Biochemist: How does a binder cover a long helical surface where exposed aromatic and aliphatic side chains alternate with polar ones? That is the problem on our target, the poly(3-hydroxyalkanoate) polymerase subunit PhaE from Candidatus Methylumidiphilus alinenensis.

The target sequence is MDKGLEFFDAWAKTQKEFLETSINTQETFRAHWLDSMKKSQESFLSTTGAVDNPHTKEILKLFNAWIGTMINTSELFNGEFVKLQKSWGQTLENQIEQSKEMTKVFSAYIEKAGTK

The starting binder, an 83-residue minibinder, is LSVAEILELMDALQAELQAALDDVLELAKSSDDPDTKRALLLLYRAVSDEMKDAQDSFEARVDAILREEREEERRRRRRRRRR

The predicted pose of the binder on its target:
């Protein structure tokens, strides 16, 4: 019985740490990368009119389009990652609640059995 | 600014995105749940493939532009140096 509670506690702790790591990864990806991309896009949009070389101007337009694609990709990634986190968090919460209920049932049973 | 400076900024931005993707890969490696591991690897693969496709498209189009620029310069030089 004590070993069962220890395995559950270790398992729950591992799942909680994994969920926490997933959230931190998403926050790092969103806050750091998206901010850099948006700043780069704003900077290059402000510079496009100052470029005289027609070949360089065309390459700047391609770079702005590339930045737009990267922003869209990271927004899709963020959306799918959040869905994964929510689904996994709900599953984990359900499993924890079921295990707590089973622990209450086992503890009550052991108290009865231990009257002798 | 210059083409070289554009490419340098592009490399820097890709390095930051790659760091974020590496974090997803590490999460997948540390997962004990096969379904969670699979979902993280699929997400990593989808984002990585999209990034690669966009990078390849950009590089191909830039290469075509730079090739055209070199041919224009060669035509101008040939026209001036007739003898």

Structural biologist: The binder lays two helices along that surface. Every structure and every gain, loss or tie here is a computational estimate, not a measurement.

Biochemist: The first round mutates the binder with E16D and F58S. What do those residues touch?

Structural biologist: E16, in helix 1, lies against target W33, and F58, in helix 2, against target L62, F63 and W66. Predicted binding is much weaker, with no reliable pose. Serine probably cannot fill the ring's hydrophobic space, though the shorter acid may also contribute.

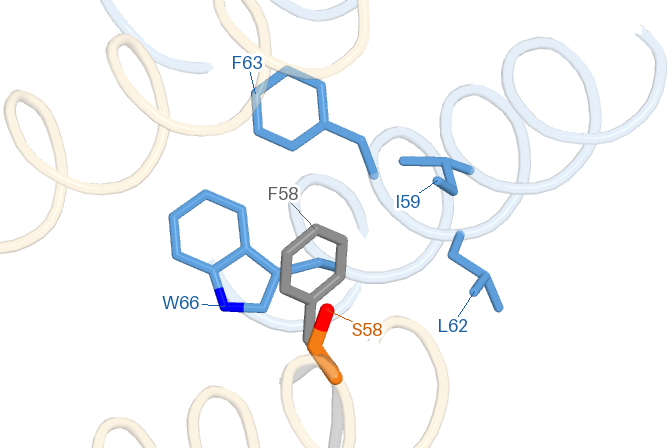
F58S, overlaid on the earlier pose near target I59, L62, F63 and W66, with the old side chain gray, the new one orange and target residues blue. The close-ups each come from a single predicted structure, whose polar contacts are dashed; a bond that most other predictions lack is treated as absent in the text.

Biochemist: What about L27R with R61F?

Structural biologist: L27 contacts target F18, S22 and F81, while R61 rests on target L62. The pair is predicted to destabilize the complex greatly, leaving the pose uncertain. A charge between aromatic rings is a plausible cost, but R61F could share the blame.

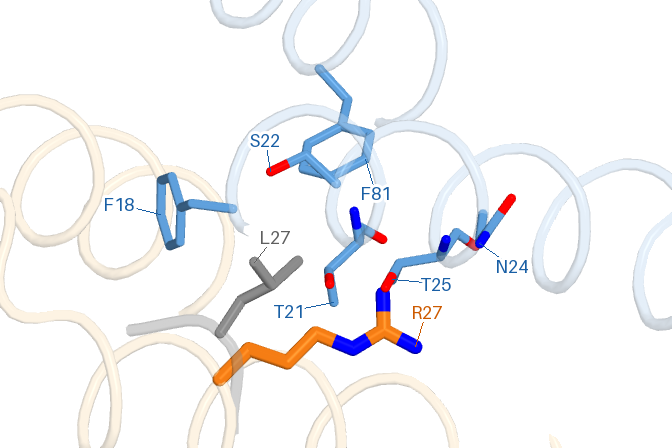
L27R, overlaid on the earlier pose near target F18, S22 and F81.

Biochemist: And S31N with F58Y?

Structural biologist: S31 is a loop residue with no steady partner, and F58 sits on the target's L62, F63 and W66 patch. The predicted effect is negative. No dependable pose emerges, so I can only suspect that a hydroxyl suits that greasy patch poorly.

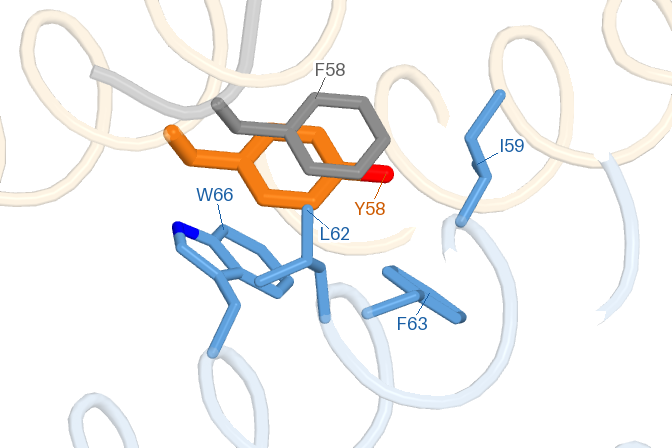
F58Y beside target I59, L62, F63 and W66.

Biochemist: Round four combines E16L, S31A, V47A and E69Q.

Structural biologist: E16, V47 and E69 touch target W33, F77 and H55, respectively, while S31 has no regular contact. The variant scores below the starting design, and its placement is unclear. Trimming V47 may remove useful packing, but the mutations cannot be separated.

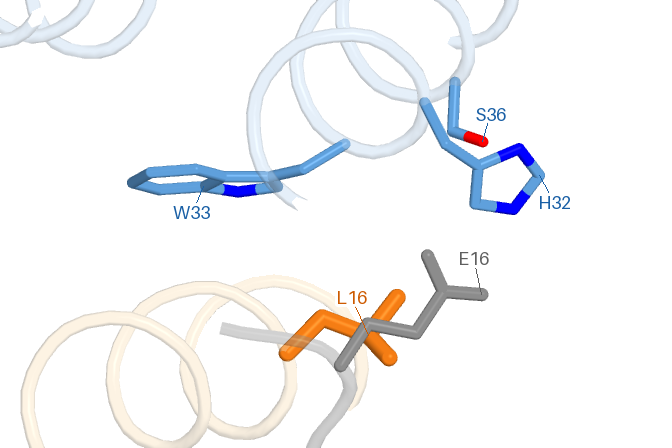
E16L beside target H32, W33 and S36.

Biochemist: How do L13G and M51H fare?

Structural biologist: L13 meets target M37 and W66 and makes a backbone hydrogen bond to target W33; M51 touches target M70. The modelled interaction gets far weaker, without a trustworthy pose. Glycine removes a side chain and tends to loosen helices, while histidine may be a poor partner for methionine.

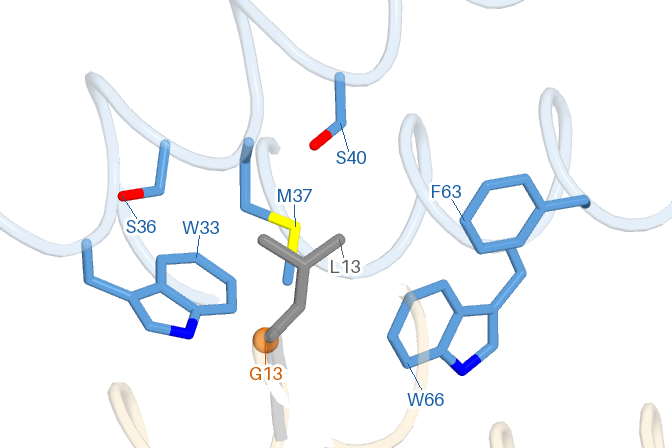
L13G, overlaid on the earlier pose near target W33, M37 and W66.

Biochemist: What happens with M10F and E72I?

Structural biologist: M10 nestles against target F63 and W66, and E72 hydrogen-bonds to target H55. Predicted binding is about the same, so the starting design stays. F10 keeps the same partners, and I72 only grazes H55. Binder L13 loses its backbone hydrogen bond, but new packing, including binder L17 on target M70, may compensate.

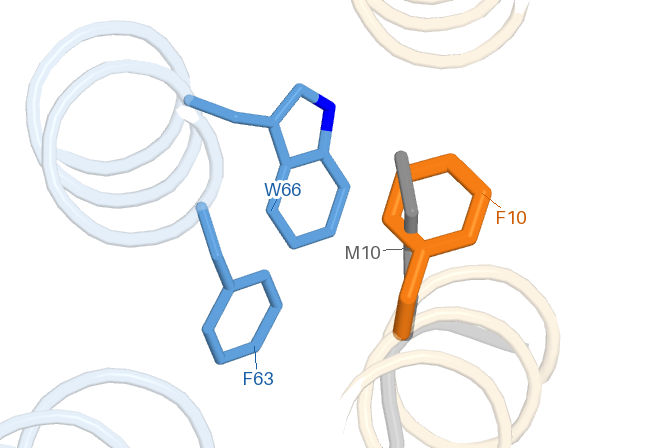
M10F beside target F63 and W66.

Biochemist: Next come D23F and E50K.

Structural biologist: D23 hardly reaches target T25, and E50 lies on target T73. Predicted binding is stronger, making this the best design so far. F23 spreads over target S22, T25 and Q26, and K50 keeps T73 while adding target L76. Both plausibly bury more surface, since even polar residues offer carbon to pack against.

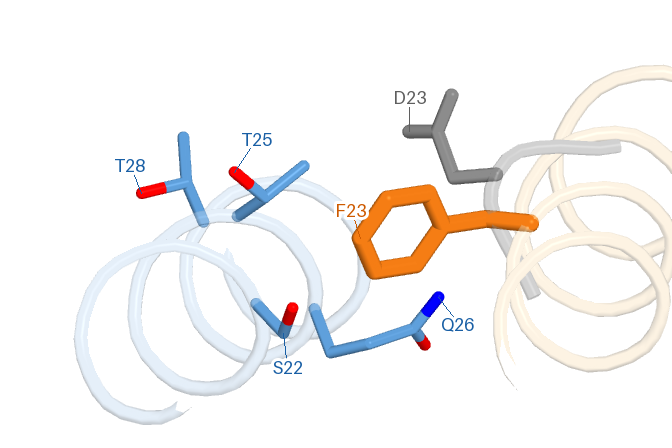
D23F beside target S22, T25, Q26 and T28.

Biochemist: On that background, what do L1F and Q14V do?

Structural biologist: L1 brushes target L60, and Q14 leans on target W66. The predicted effect is neutral, and neither is kept. F1 reaches target F44 and V14 retains W66, but binder V3 and I6 lose target I59 and L60, respectively. It looks like an even trade.

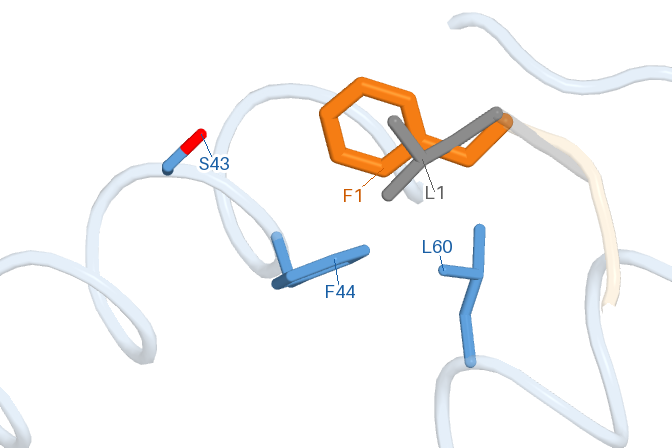
L1F beside target S43, F44 and L60.

Biochemist: And Q14S with L40M?

Structural biologist: Q14 again starts on target W66, while L40 contacts target F81 and L84. The pair is predicted to stabilize the complex, and both carry forward. S14 only skims target W66 and M70, whereas M40 keeps L84 and exchanges F81 for target W88. Methionine's flexible reach may help, though neither mutation is isolated.

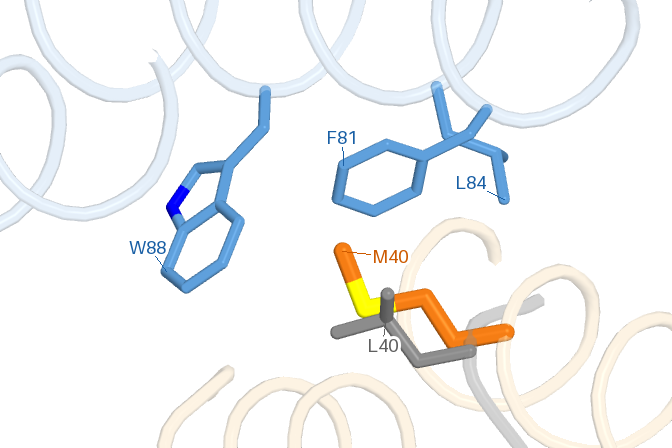
L40M beside target F81, L84 and W88.

Biochemist: Round ten brings I6R, S14V, L43K and L66M.

Structural biologist: I6 touches target F63, and L43 lies among target F77, E80, F81 and L84. S14 lightly contacts target W66 and M70, as L66 does target I59. The variant scores far below the best design so far and has no credible pose. Valine at 14 was tolerated earlier, so I suspect the charges placed against hydrophobic patches.

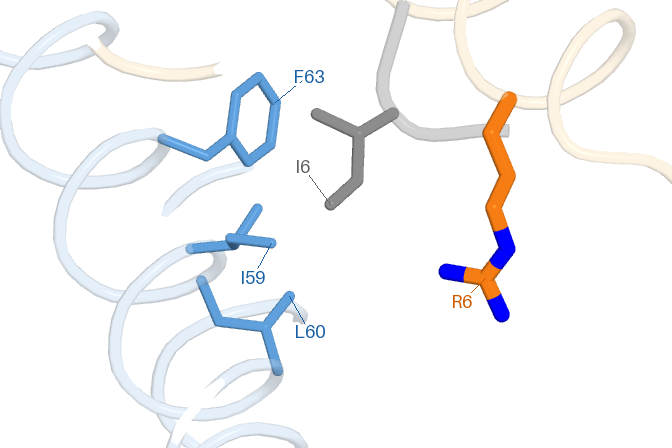
I6R, overlaid on the earlier pose near target I59, L60 and F63.

Biochemist: What about L13H and S31V?

Structural biologist: L13 has its backbone bond to target W33 and packs against target M37 and W66; S31 still lacks a stable partner. The modelled interaction gets stronger, and both are kept. H13 preserves the backbone bond, contacts target S36 and M37, and hydrogen-bonds to target S40. V31 reaches target W88, which binder M40 releases. Unlike glycine, histidine offers both bulk and a polar group, probably suiting this mixed patch, although V31 may contribute too.

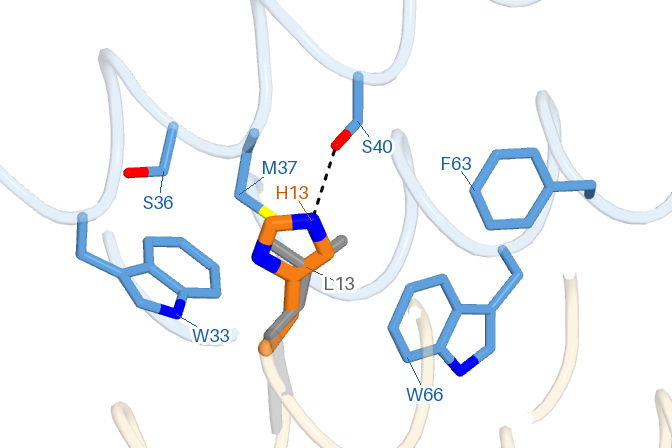
L13H beside target W33, S36, M37 and S40.

Biochemist: Now take L1R, F23W, F58Y and E69H.

Structural biologist: L1 currently touches target F44, F23 target S22 and Q26, F58 target L62 and F63, and E69 target H55. The predicted effect is strongly negative. Yet R1 hydrogen-bonds to target S43, Y58 bonds to target T69 and the backbone of target A65 and W66, and H69 retains H55. W23 loses S22 and scarcely meets Q26. That lost packing or the cost of burying polar groups may matter, but the contacts do not explain so large a drop.

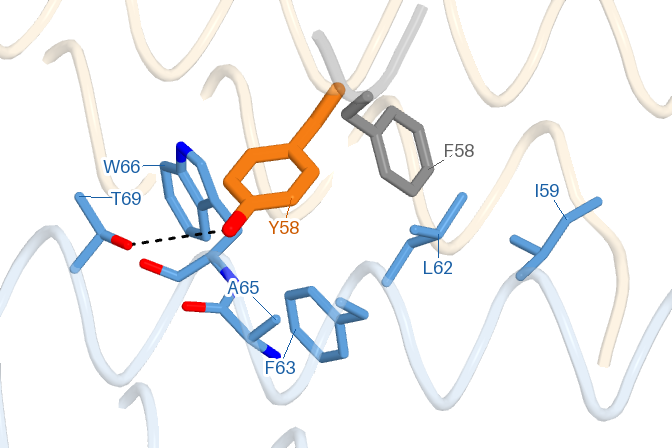
F58Y beside target L62, F63, A65, W66 and T69.

Biochemist: How about V24S and A54S?

Structural biologist: V24 sits against target F77 and F81, while A54 just grazes target W66 and T69. Predicted binding is essentially unchanged, so neither is adopted. S24 keeps both rings and hydrogen-bonds to target Q26; S54 remains peripheral. Packing shifts elsewhere, with gains and losses that may cancel.

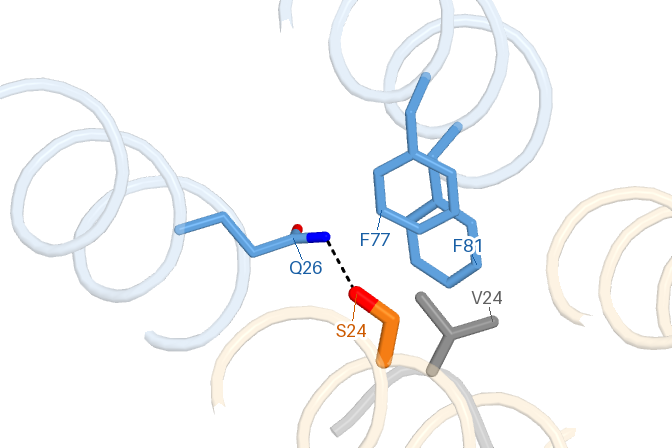
V24S beside target Q26, F77 and F81.

Biochemist: And V24S paired with L1V?

Structural biologist: The old V24 contacts the same rings, and L1 contacts target F44. This scores level with the best design so far, which stays. V1 holds F44, and S24 again bonds to target Q26. That bond may only repay the cost of taking a hydroxyl out of water.

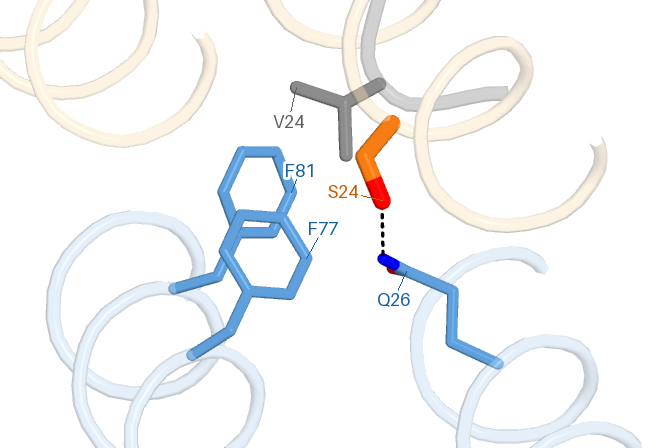
V24S beside target Q26, F77 and F81.

Biochemist: What if V24S comes with L27Q, S30F and I65L?

Structural biologist: Besides V24 on its rings, L27 touches target F18 and F81, S30 faintly contacts target F18 and W88, and I65 meets target H55, E58 and I59. The predicted effect is positive, and all four carry forward. S24 bonds to target Q26, Q27 keeps F18 and hydrogen-bonds to target S22, F30 settles on F18, and L65 lets go of I59. Since V24S came in two ties, the others probably supply the gain. Glutamine may suit position 27 by offering a hydrogen bond without arginine's charge.

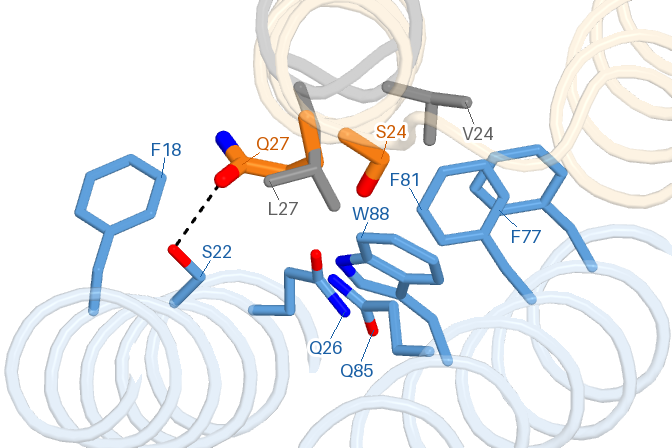
L27Q and V24S beside target F18, S22, Q26, F77 and F81.

Biochemist: Round sixteen is I6N with K50F.

Structural biologist: I6 lies against target F44 and F63, and K50 against target T73. Predicted binding is far weaker, with no well-defined pose. As with arginine, a polar group at position 6 probably suits those rings badly, though a rigid ring at 50 may also fit poorly.

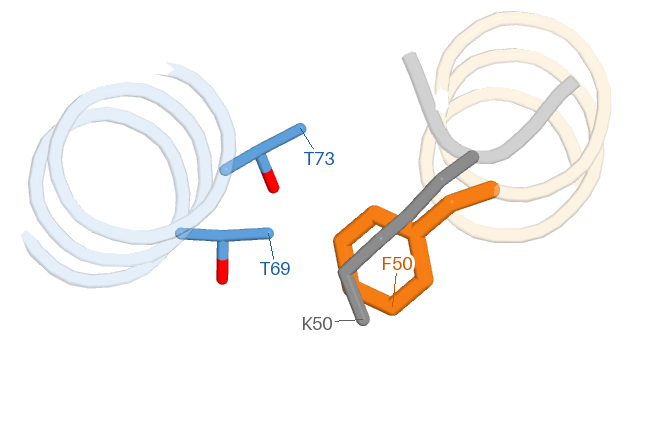
K50F, overlaid on the earlier pose near target T69 and T73.

Biochemist: What do Q55V and E72V change?

Structural biologist: Q55 is marginally in contact with target W66, as E72 is with target H55. The modelled interaction holds about steady, and neither is retained. V55 and binder F58 gain packing on W66, while V72 has no lasting contact. Position 72 again appears to matter little.

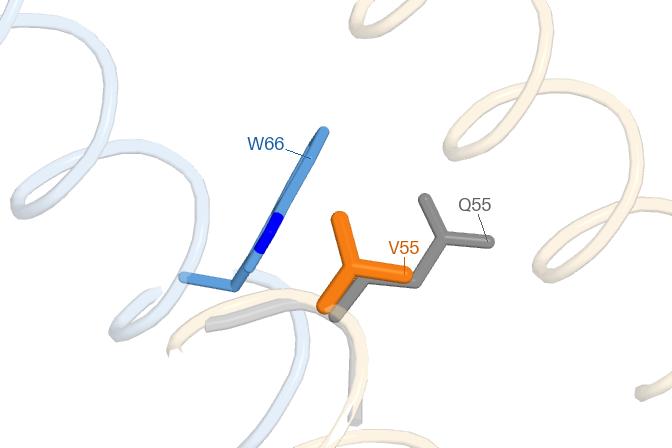
Q55V beside target W66.

Biochemist: And A20I with L25I?

Structural biologist: A20 rests on target F29, and L25 hardly touches target F81. Together they are predicted to stabilize the complex, and both are kept. I20 spans target F29 and W33, while I25 stays marginal. Filling the space beside those rings is the likelier explanation, though the mutations are not separated.

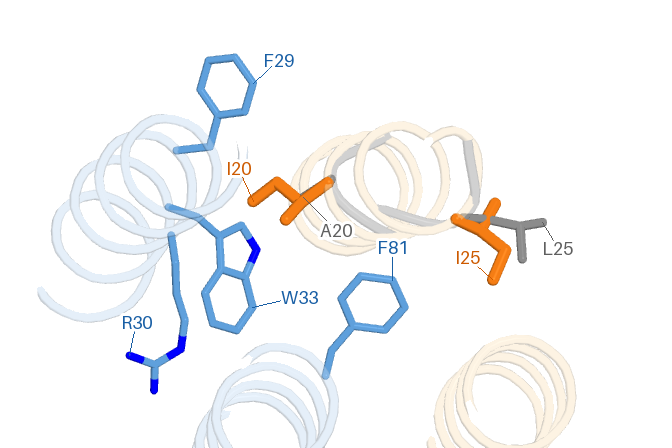
A20I and L25I beside target F29, R30, W33 and F81.

Biochemist: Which design is best overall?

Structural biologist: That one, with a confidently modelled interface and much stronger predicted binding than the start. It carries L13H, Q14S, A20I, D23F, V24S, L25I, L27Q, S30F, S31V, L40M, E50K and I65L.

Its sequence is LSVAEILELMDAHSAELQAILDFSIEQAKFVDDPDTKRAMLLLYRAVSDKMKDAQDSFEARVDALLREEREEERRRRRRRRRR

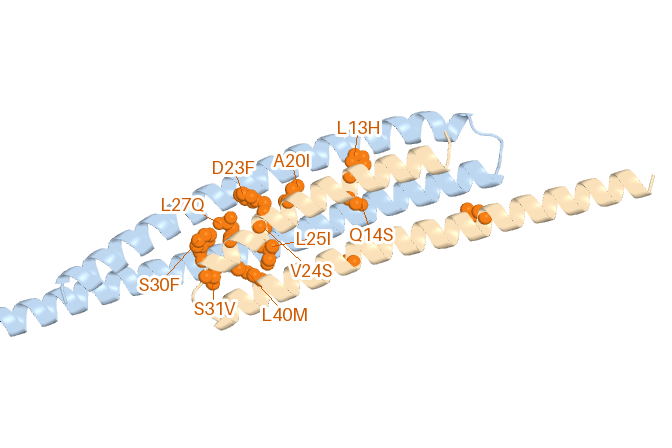
The final complex, with the target pale blue, the binder pale orange and side chains that differ from the start as orange spheres.

Biochemist: So what does this target want from a binder?

Structural biologist: The predictions favor nonpolar side chains along its hydrophobic stripe. Binder I6, M10 and F58 cover the target's F44, L62, F63 and W66 region, and binder I20 covers target F29 and W33. Binder M40, L43 and V47 line target F77, F81 and L84, with binder M51 on target M70 and V31 on target W88. Binder F23 lies across target S22, T25 and Q26, and the long chain of binder K50 rests on target T73.

Polar residues are favored where a partner awaits: binder H13 with target S40 and binder Q27 with target S22. Binder S24 pairs with target Q26 but seems merely tolerated, and binder positions 1 and 72 accept some nonpolar swaps.

Mutations always come in groups here, so individual lessons remain inferences. Still, the predictions argue against polar or charged residues at binder position 6, positive charges at 27 and 43, glycine at 13, tryptophan at 23, and serine or tyrosine at 58. They favor extra hydrogen bonds only where the surrounding packing is preserved.